# Reading a nanobody's interface with a leucine-rich repeat protein

The surface this nanobody covers is a row of neighboring strands and their adjoining loops on a leucine-rich repeat protein from Pleionea mediterranea. It is rich in acidic side chains, with a few aromatic and aliphatic ones among them.

Target sequence: MAALNSSVMNEIILKDAKDNDFLELAGKAIGKISTDGSNAGITDAALAVVSQIVGLQELDLEWADRITDTGLGYLSDARSLRYLDISFCKGLTSAGIDKLKSKRPDLEIES

Starting nanobody: QVQLVESGGGLVQAGDSLRLSCAASGLTVEDSRMGWFRQAPGREREFVASIFPSGGTRYGTDSVKGRFAISRDNAKNTMYLQMNSLKPEDTAVYYCAAKEIRRFASGYAYWGQGTQVTVSS

This is the structural model for those sequences.
């Protein structure tokens, strides 16, 4: 019997990510989602699923040009999330980012 | 250890072309998020272009689209920036940068020393 270590995180790497890649992760235990930065295929629909990914702590959405402040707001429900990269996301505003920060002061956001 | 070394900068006339190179060691360009940034005196560092492991590319402003082209040669572990129709406003120090996709850290972790591009009118 192997002891479960709660600090050991499953990592998945998404290359040229699409919404369906996130939809297929609903309910799965994934601690870290890395991307290759080719994220134009990600929309708010993917972000609606993020809170259903069990134990997700780190999420890379760099260059996700099609997400909006609405989708960003969905991430307030992803309670295990500790690190979020939204650098170079053209669809986001400072107001939307500040709103998420105020709801989740525990979340480290790169923007 | 990771090293990024830019080359190909210089002094040129408006309308000229230059190709910048970024030779990498200690990481694999094909497996990394690679980018070019530039910084003119008194201005903030500006994103110019990136190439992703998938082969996808991004360009910063409309002023560089259609004039600059990022590419890579995976066999040489080298990234390039082809700069055509250069303008005086393109004058800056150009930096290559890399971010490993498996490493979740703030910003680009690795930077070259920079290469000066000066475009005279």
């Amino acid at each position: 019997m192997a002891a479960l270590n709660s600090s050991v995180m499953n990592e998945i790497i998404l290359k040229d990510a699409k919404d369906n890649d996130f939809l297929e992760l609903a309910g799965k235990a994934i601690g870290k989602i890395s991307t290759d930065g080719s994220n134009a295929g990600i929309t708010d629909a993917a972000l609606a699923v993020v809170s259903q990914i069990v134990g997700l702590q780190e999420l890379d959405l760099e260059w996700a040009d099609r997400i909006t402040d609405t989708g960003l707001g969905y991430l307030s429900d992803a309670r295990s999330l500790r690190y979020l990269d939204i650098s170079f996301c053209k669809g986001l505003t400072s107001a939307g980012i500040d709103k998420l920060k105020s709801k989740r002061p525990d979340l480290e956001i790169e923007s | 250890q990771v090293q990024l070394v830019e080359s190909g900068g210089g002094l040129v006339q408006a309308g000229d072309s230059l190709r910048l190179s970024c030779a990498a060691s200690g990481l694999t360009v094909e497996d990394s998020r690679m980018g070019w940034f530039r910084q003119a005196p008194g201005r903030e560092r500006e994103f110019v272009a990136s190439i992703f492991p998938s082969g996808g590319t991004r360009y910063g402003t409309d002023s560089v689209k259609g004039r600059f082209a990022i590419s890579r040669d995976n066999a040489k572990n080298t990234m390039y920036l082809q700069m055509n129709s250069l303008k005086p406003e393109d004058t800056a120090v150009y930096y290559c940068a890399a971010k490993e996709i498996r490493r979740f850290a703030s910003g680009y972790a690795y930077w070259g020393q920079g290469t000066q591009v000066t475009v005279s009118s």

Nothing here is measured: the structures are predicted, and every effect on binding is a computational judgment of the modelled interface. Numbering runs sequentially along each chain and follows no antibody scheme. Each mutant is compared with the parent, the best design up to that point.

## P53W and G56V

In the binder's CDR2, P53 rests against target D36, while G56 has no steady partner. What happens when both grow larger?

Result: The pair is computed to be strongly favorable, and this mutant becomes the parent. The pose shifts. W53 packs on target I13 and D36 and hydrogen-bonds to the T35 backbone, whereas V56 only grazes target residues 36 to 38. Binder R58 also gains a hydrogen bond to the target's G37 backbone. The broad indole looks like the main contributor, though this mutant cannot separate the edits.

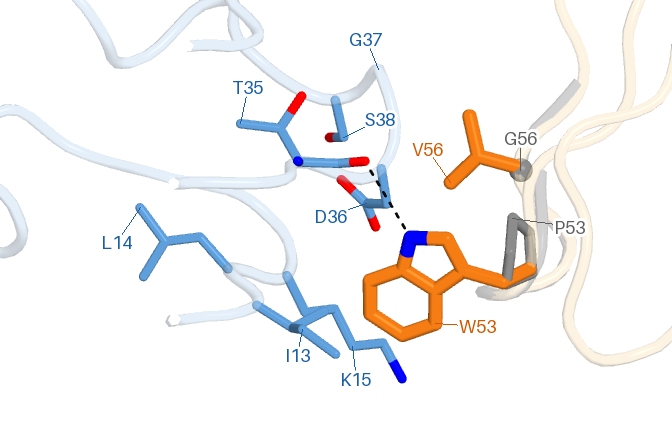
P53W and G56V near target I13, T35, D36 and S38, with the old binder laid onto the new pose, old side chains gray, new ones orange and target residues blue. Throughout, dashed lines are the polar contacts of just the one model drawn; the text counts only contacts that most of the models share.

## F104L

In the parent, F104 of the binder's CDR3 packs on target E58. How does a smaller, branched side chain fare?

Result: Leucine is computed to be favorable and is carried forward. L104 packs on target S34, E58, D60 and Y83, and its backbone hydrogen-bonds to Y83. The backbones of binder I101 and A105 gain hydrogen bonds to target S34 and E58, respectively. Less bulk probably lets the loop settle against the strands.

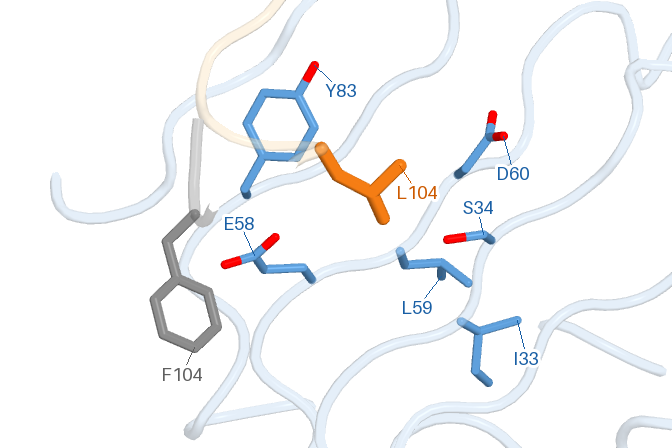
F104L beside target S34, E58, D60 and Y83, with the old binder laid onto the new pose.

## R58S

Binder R58, in CDR2, hydrogen-bonds to the target's G37 backbone and packs on W63. Can a short polar residue do that job?

Result: Serine is computed to be strongly unfavorable, so the parent stands. The mutant has no reliable pose from which to read contacts. Serine is presumably too short to reach both partners.

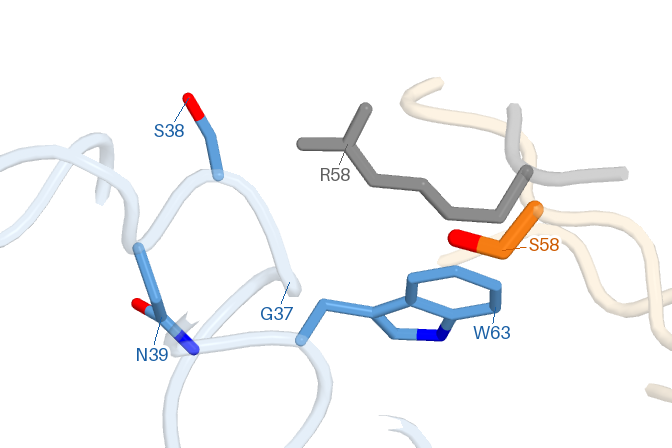
R58S with target G37, S38 and W63.

## R102K

In CDR3, binder R102 forms a salt bridge with target E11 and a backbone hydrogen bond to K32. Is one positive charge as good as another?

Result: The swap is computed to be unfavorable and is dropped. K102 keeps the backbone bond but loses the salt bridge, and the backbone bonds from binder I101 and A105 disappear. Arginine's longer reach and forked tip may help hold the loop in place.

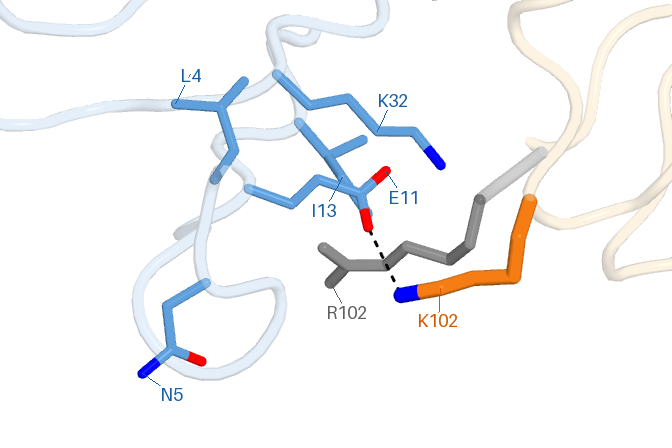
R102K with target E11, I13 and K32.

## V29I and L104F

Binder V29, in CDR1, has no lasting target contact, while L104 lies against target S34, E58, D60 and Y83. What follows from enlarging both?

Result: Together the edits are computed to be unfavorable, and neither is kept. I29 still has no partner, and F104 merely brushes target E58, R82 and E108. The backbone bonds from binder I101 and A105 are lost. This reverses the earlier gain from leucine, making the ring the likely cause.

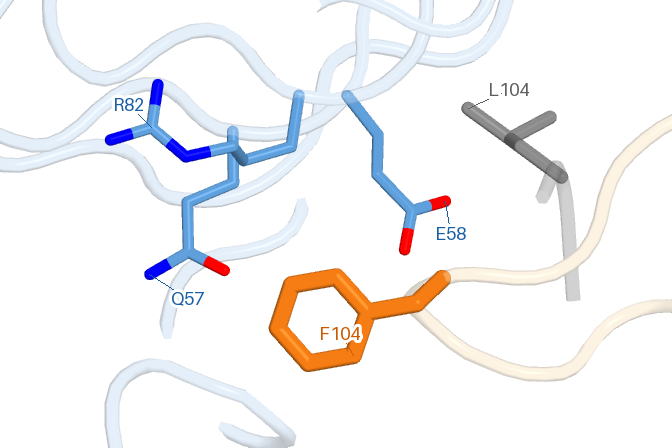
L104F near target E58 and R82, with the old binder laid onto the new pose.

## D31L, R102K and A105P

Binder D31, in CDR1, has no steady partner. R102 engages target E11 and K32, and A105 packs on target Y83 while its backbone bonds to E58. How does this trio compare?

Result: The parent stays, since the combination is computed to be unfavorable. K102 scarcely reaches target K32, and neither L31 nor P105 holds a contact. Proline has no backbone NH to donate, which may add to the cost already seen for R102K alone.

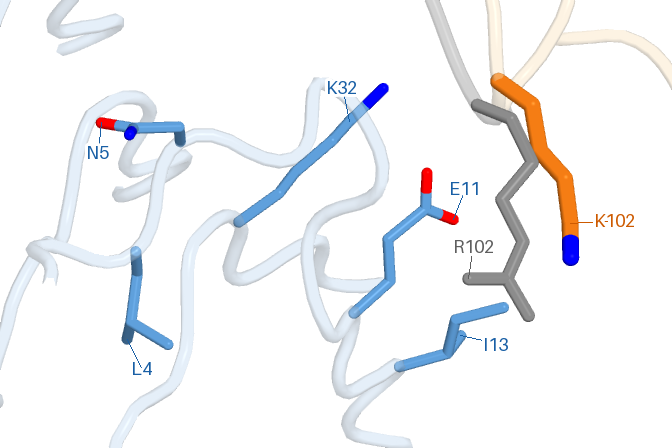
R102K beside target E11, I13 and K32.

## F52S, R58H and S106G

In the binder, F52 packs on target D36 and G37, R58 engages G37 and W63, and S106 has no steady contact. What comes of shrinking all three?

Result: This set is computed to be favorable and becomes the new parent. S52 hydrogen-bonds to the target's D36 backbone, H58 preserves both of arginine's contacts, and the G106 backbone bonds to target E108. Binder R33 gains a salt bridge with target D60 and a hydrogen bond to the T35 backbone. Smaller side chains may permit a closer polar fit, but no single edit can be credited.

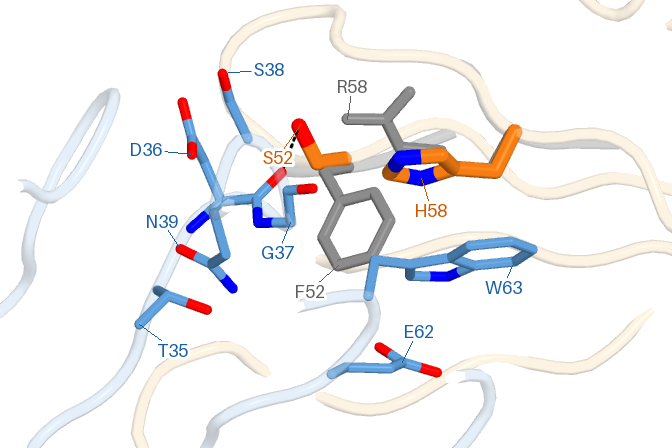
R58H and F52S with target D36, G37, E62 and W63.

## S52Y, H58F and A105L

Binder S52 and H58 hydrogen-bond to the target backbone at D36 and G37, respectively, and A105 contacts target E58 and Y83. Does added bulk suit these sites?

Result: The mutant is computed to be strongly unfavorable and is set aside. Y52 finds hydrogen bonds to target E62 and W63, yet the bonds to D36, G37 and E58 all go, as does the one from binder W53 to target T35. Crowding may contribute, and the side chain of F58 cannot donate a hydrogen bond.

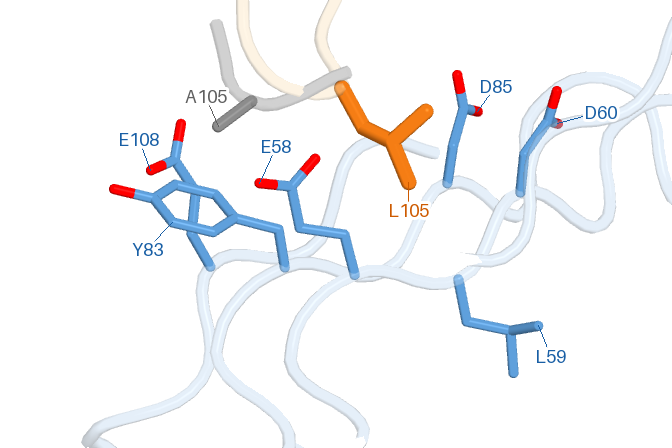
A105L among target E58, D60, Y83 and E108.

## S54N and H58I

In CDR2, binder S54 packs on target K15 and D36 and hydrogen-bonds to D36, while H58 engages G37 and W63. How do an amide and an aliphatic side chain perform?

Result: These edits are computed to be highly unfavorable, leaving the parent unchanged. N54 retains the hydrogen bond but not the packing, and I58 packs without bonding to target G37. Binder W53 also loses its bond to target T35. Either edit could be unsettling CDR2.

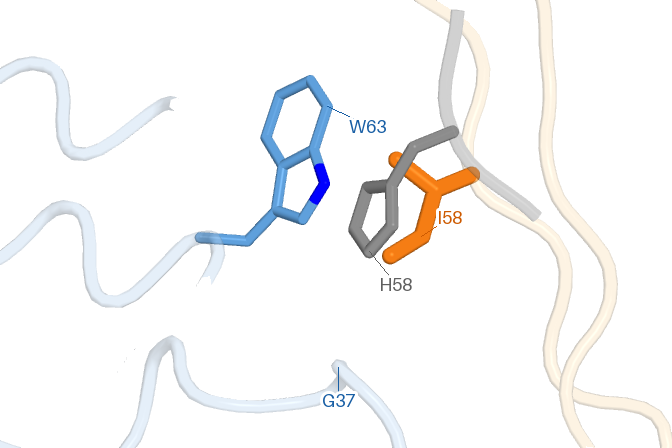
H58I with target G37 and W63.

## V56Q and A105Y

Binder V56 lies against target S38, and A105 packs on target Y83 with a backbone bond to E58. What do larger polar residues bring?

Result: The pair is computed to be unfavorable and is not adopted. Q56 still touches target S38. Y105 packs on target E58, Y83 and E108 but gives up the backbone bond. The ring may hold the loop off the strand, although the glutamine could share the blame.

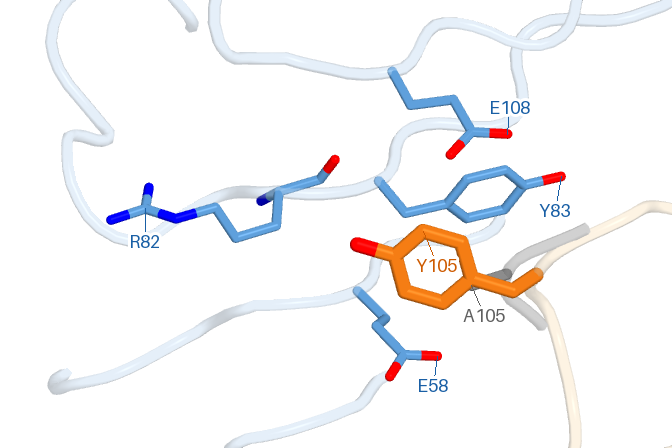
A105Y with target E58, R82, Y83 and E108.

## S54T and K99L

Binder S54 contacts target K15 and D36, and K99, in CDR3, forms salt bridges with target E62 and D85. What is the effect of making both more hydrophobic?

Result: The change is computed to be strongly unfavorable, and the parent remains. T54 keeps serine's contacts, but L99 has no steady partner, and binder W53 loses its bond to target T35. Removing a positive charge beside two acidic residues is the likeliest explanation, though it is not tested alone.

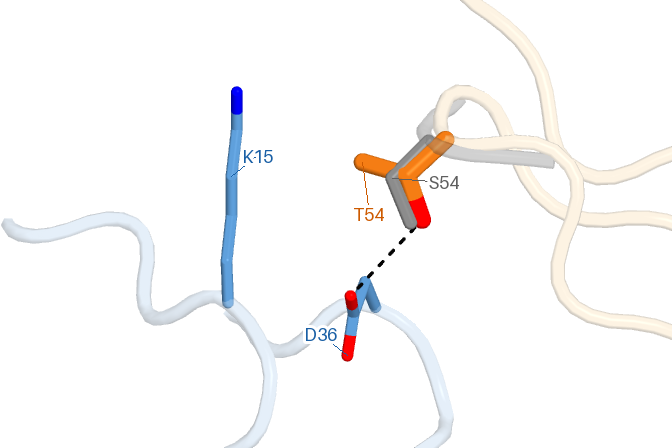
S54T with target K15 and D36.

## H58P, I101L and L104F

Binder H58 engages target G37 and W63, I101 packs on I13 and bonds through its backbone to S34, and L104 spans the strands from K32 to Y83. How does the interface respond?

Result: The trio is computed to be very unfavorable and is discarded. P58 touches only target W63, and L101 loses its hold. F104 still packs broadly but lacks the backbone bond to target Y83. Lost hydrogen bonds at all three sites plausibly add up.

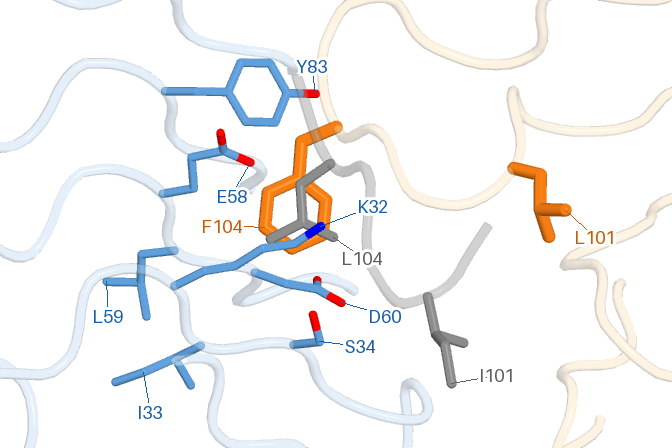
L104F and I101L with target K32, S34, E58, D60 and Y83.

## R33K

In CDR1, binder R33 forms salt bridges with target D60 and E62 and hydrogen-bonds to the T35 backbone. Can lysine stand in?

Result: Lysine is computed to be roughly neutral, and the parent keeps arginine. K33 holds only target E62, through packing and a salt bridge. A positive charge near this acidic patch may be enough.

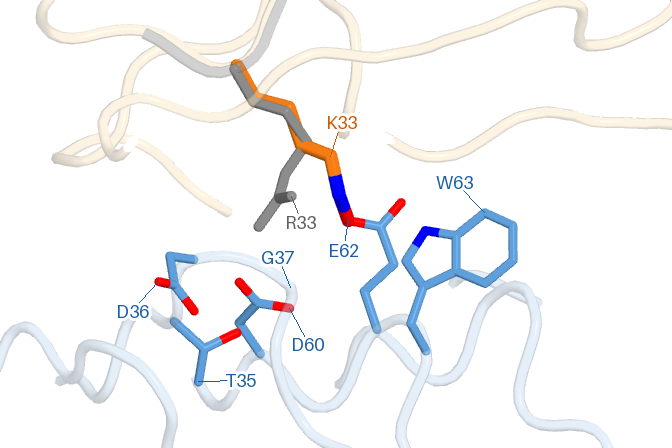
R33K with target T35, D60 and E62.

## W53L

Binder W53 covers target I13, L14, K15 and D36 and hydrogen-bonds to the T35 backbone. Will a smaller hydrophobic residue serve?

Result: On its own, this edit is computed to be strongly unfavorable, so tryptophan stays. L53 makes no lasting contact, and neighboring binder S54 stops packing on target K15 and D36. Leucine has neither the indole's breadth nor its NH, and both probably matter here.

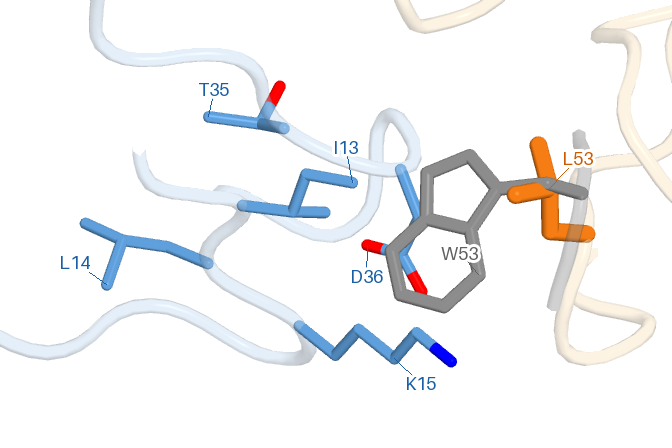
W53L with target I13, L14, K15, T35 and D36.

## V56Y and L104P

Binder V56 touches target S38, while L104 packs on target K32, S34, E58, D60 and Y83. What happens with a ring at each position?

Result: The computed effect is about even, and the parent is retained. Y56 adds packing on target G37, while P104 keeps K32, S34 and E58. The links from binder R102 to target E11 and from A105 to E58 vanish. The contacts do not explain why these losses cost so little.

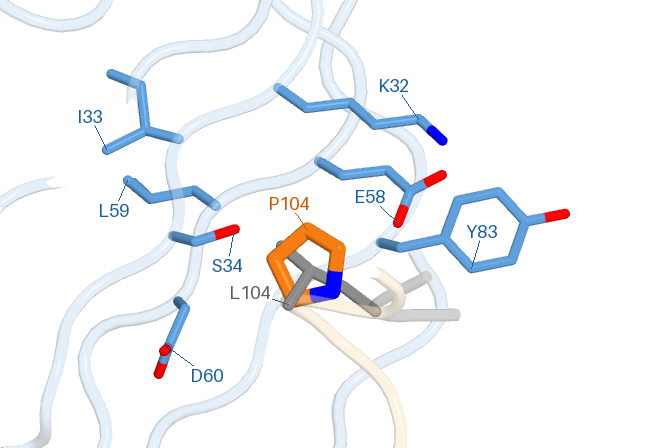
L104P with target K32, S34, E58, D60 and Y83.

## V56G and H58P

Binder V56 rests on target S38, and H58 contacts target G37 and W63. How do glycine and proline fare here?

Result: The pairing is computed to be strongly unfavorable and is not kept. No trustworthy pose emerges, so any explanation is tentative. Proline cannot supply the bond to target G37, and glycine has no side chain for packing.

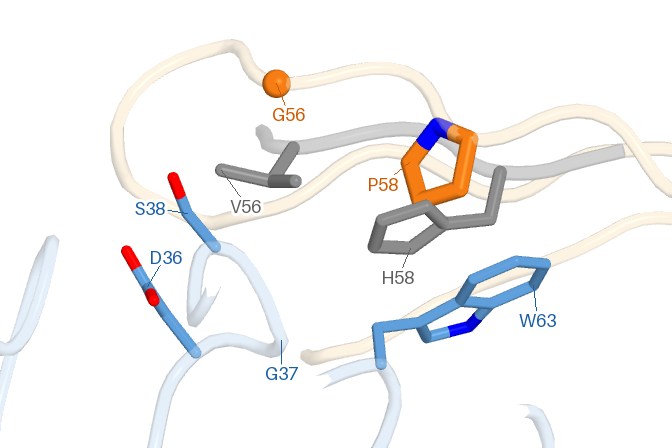
H58P and V56G with target D36, G37, S38 and W63.

## The overall best design

The best design carries F52S, P53W, G56V, R58H, F104L and S106G. It is predicted to bind far better than the starting nanobody, with a confidently modelled interface.

Final nanobody: QVQLVESGGGLVQAGDSLRLSCAASGLTVEDSRMGWFRQAPGREREFVASISWSGVTHYGTDSVKGRFAISRDNAKNTMYLQMNSLKPEDTAVYYCAAKEIRRLAGGYAYWGQGTQVTVSS

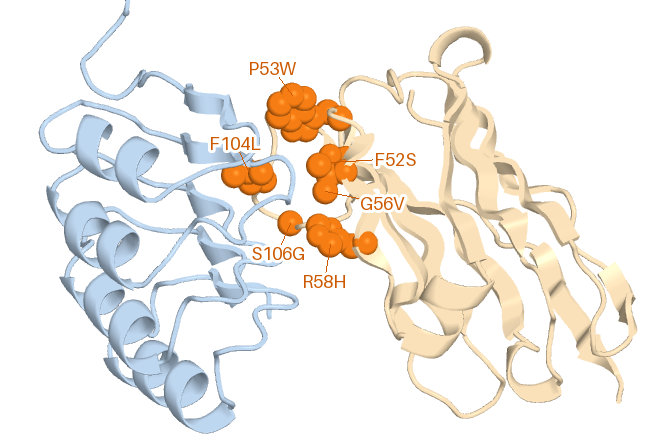
The whole final complex, with the target pale blue, the binder pale orange and side chains that differ from the start as orange spheres.

## What this target wants from a binder

In CDR2, the predictions favor tryptophan at binder position 53, covering target I13 to K15 and bonding to the T35 backbone. At binder position 58 they favor histidine or arginine, which can pack on target W63 while donating a hydrogen bond to G37. Serine suits binder positions 52 and 54 beside target D36, though that evidence comes from combined edits.

The target's acidic residues are predicted to prefer positive partners: arginine or lysine at binder position 33 for E62, lysine at 99 for E62 and D85, and arginine at 102 for E11. Along the strands, the models favor leucine at binder position 104, with I101, A105 and G106 placing the CDR3 backbone within hydrogen-bonding reach.

The predictions argue against leucine at binder position 53, serine at 58, lysine at 102 and phenylalanine at 104. Less certainly, since these edits come in combinations, they also discourage nonpolar residues at 58, loss of charge at 99, and proline or bulk at 105.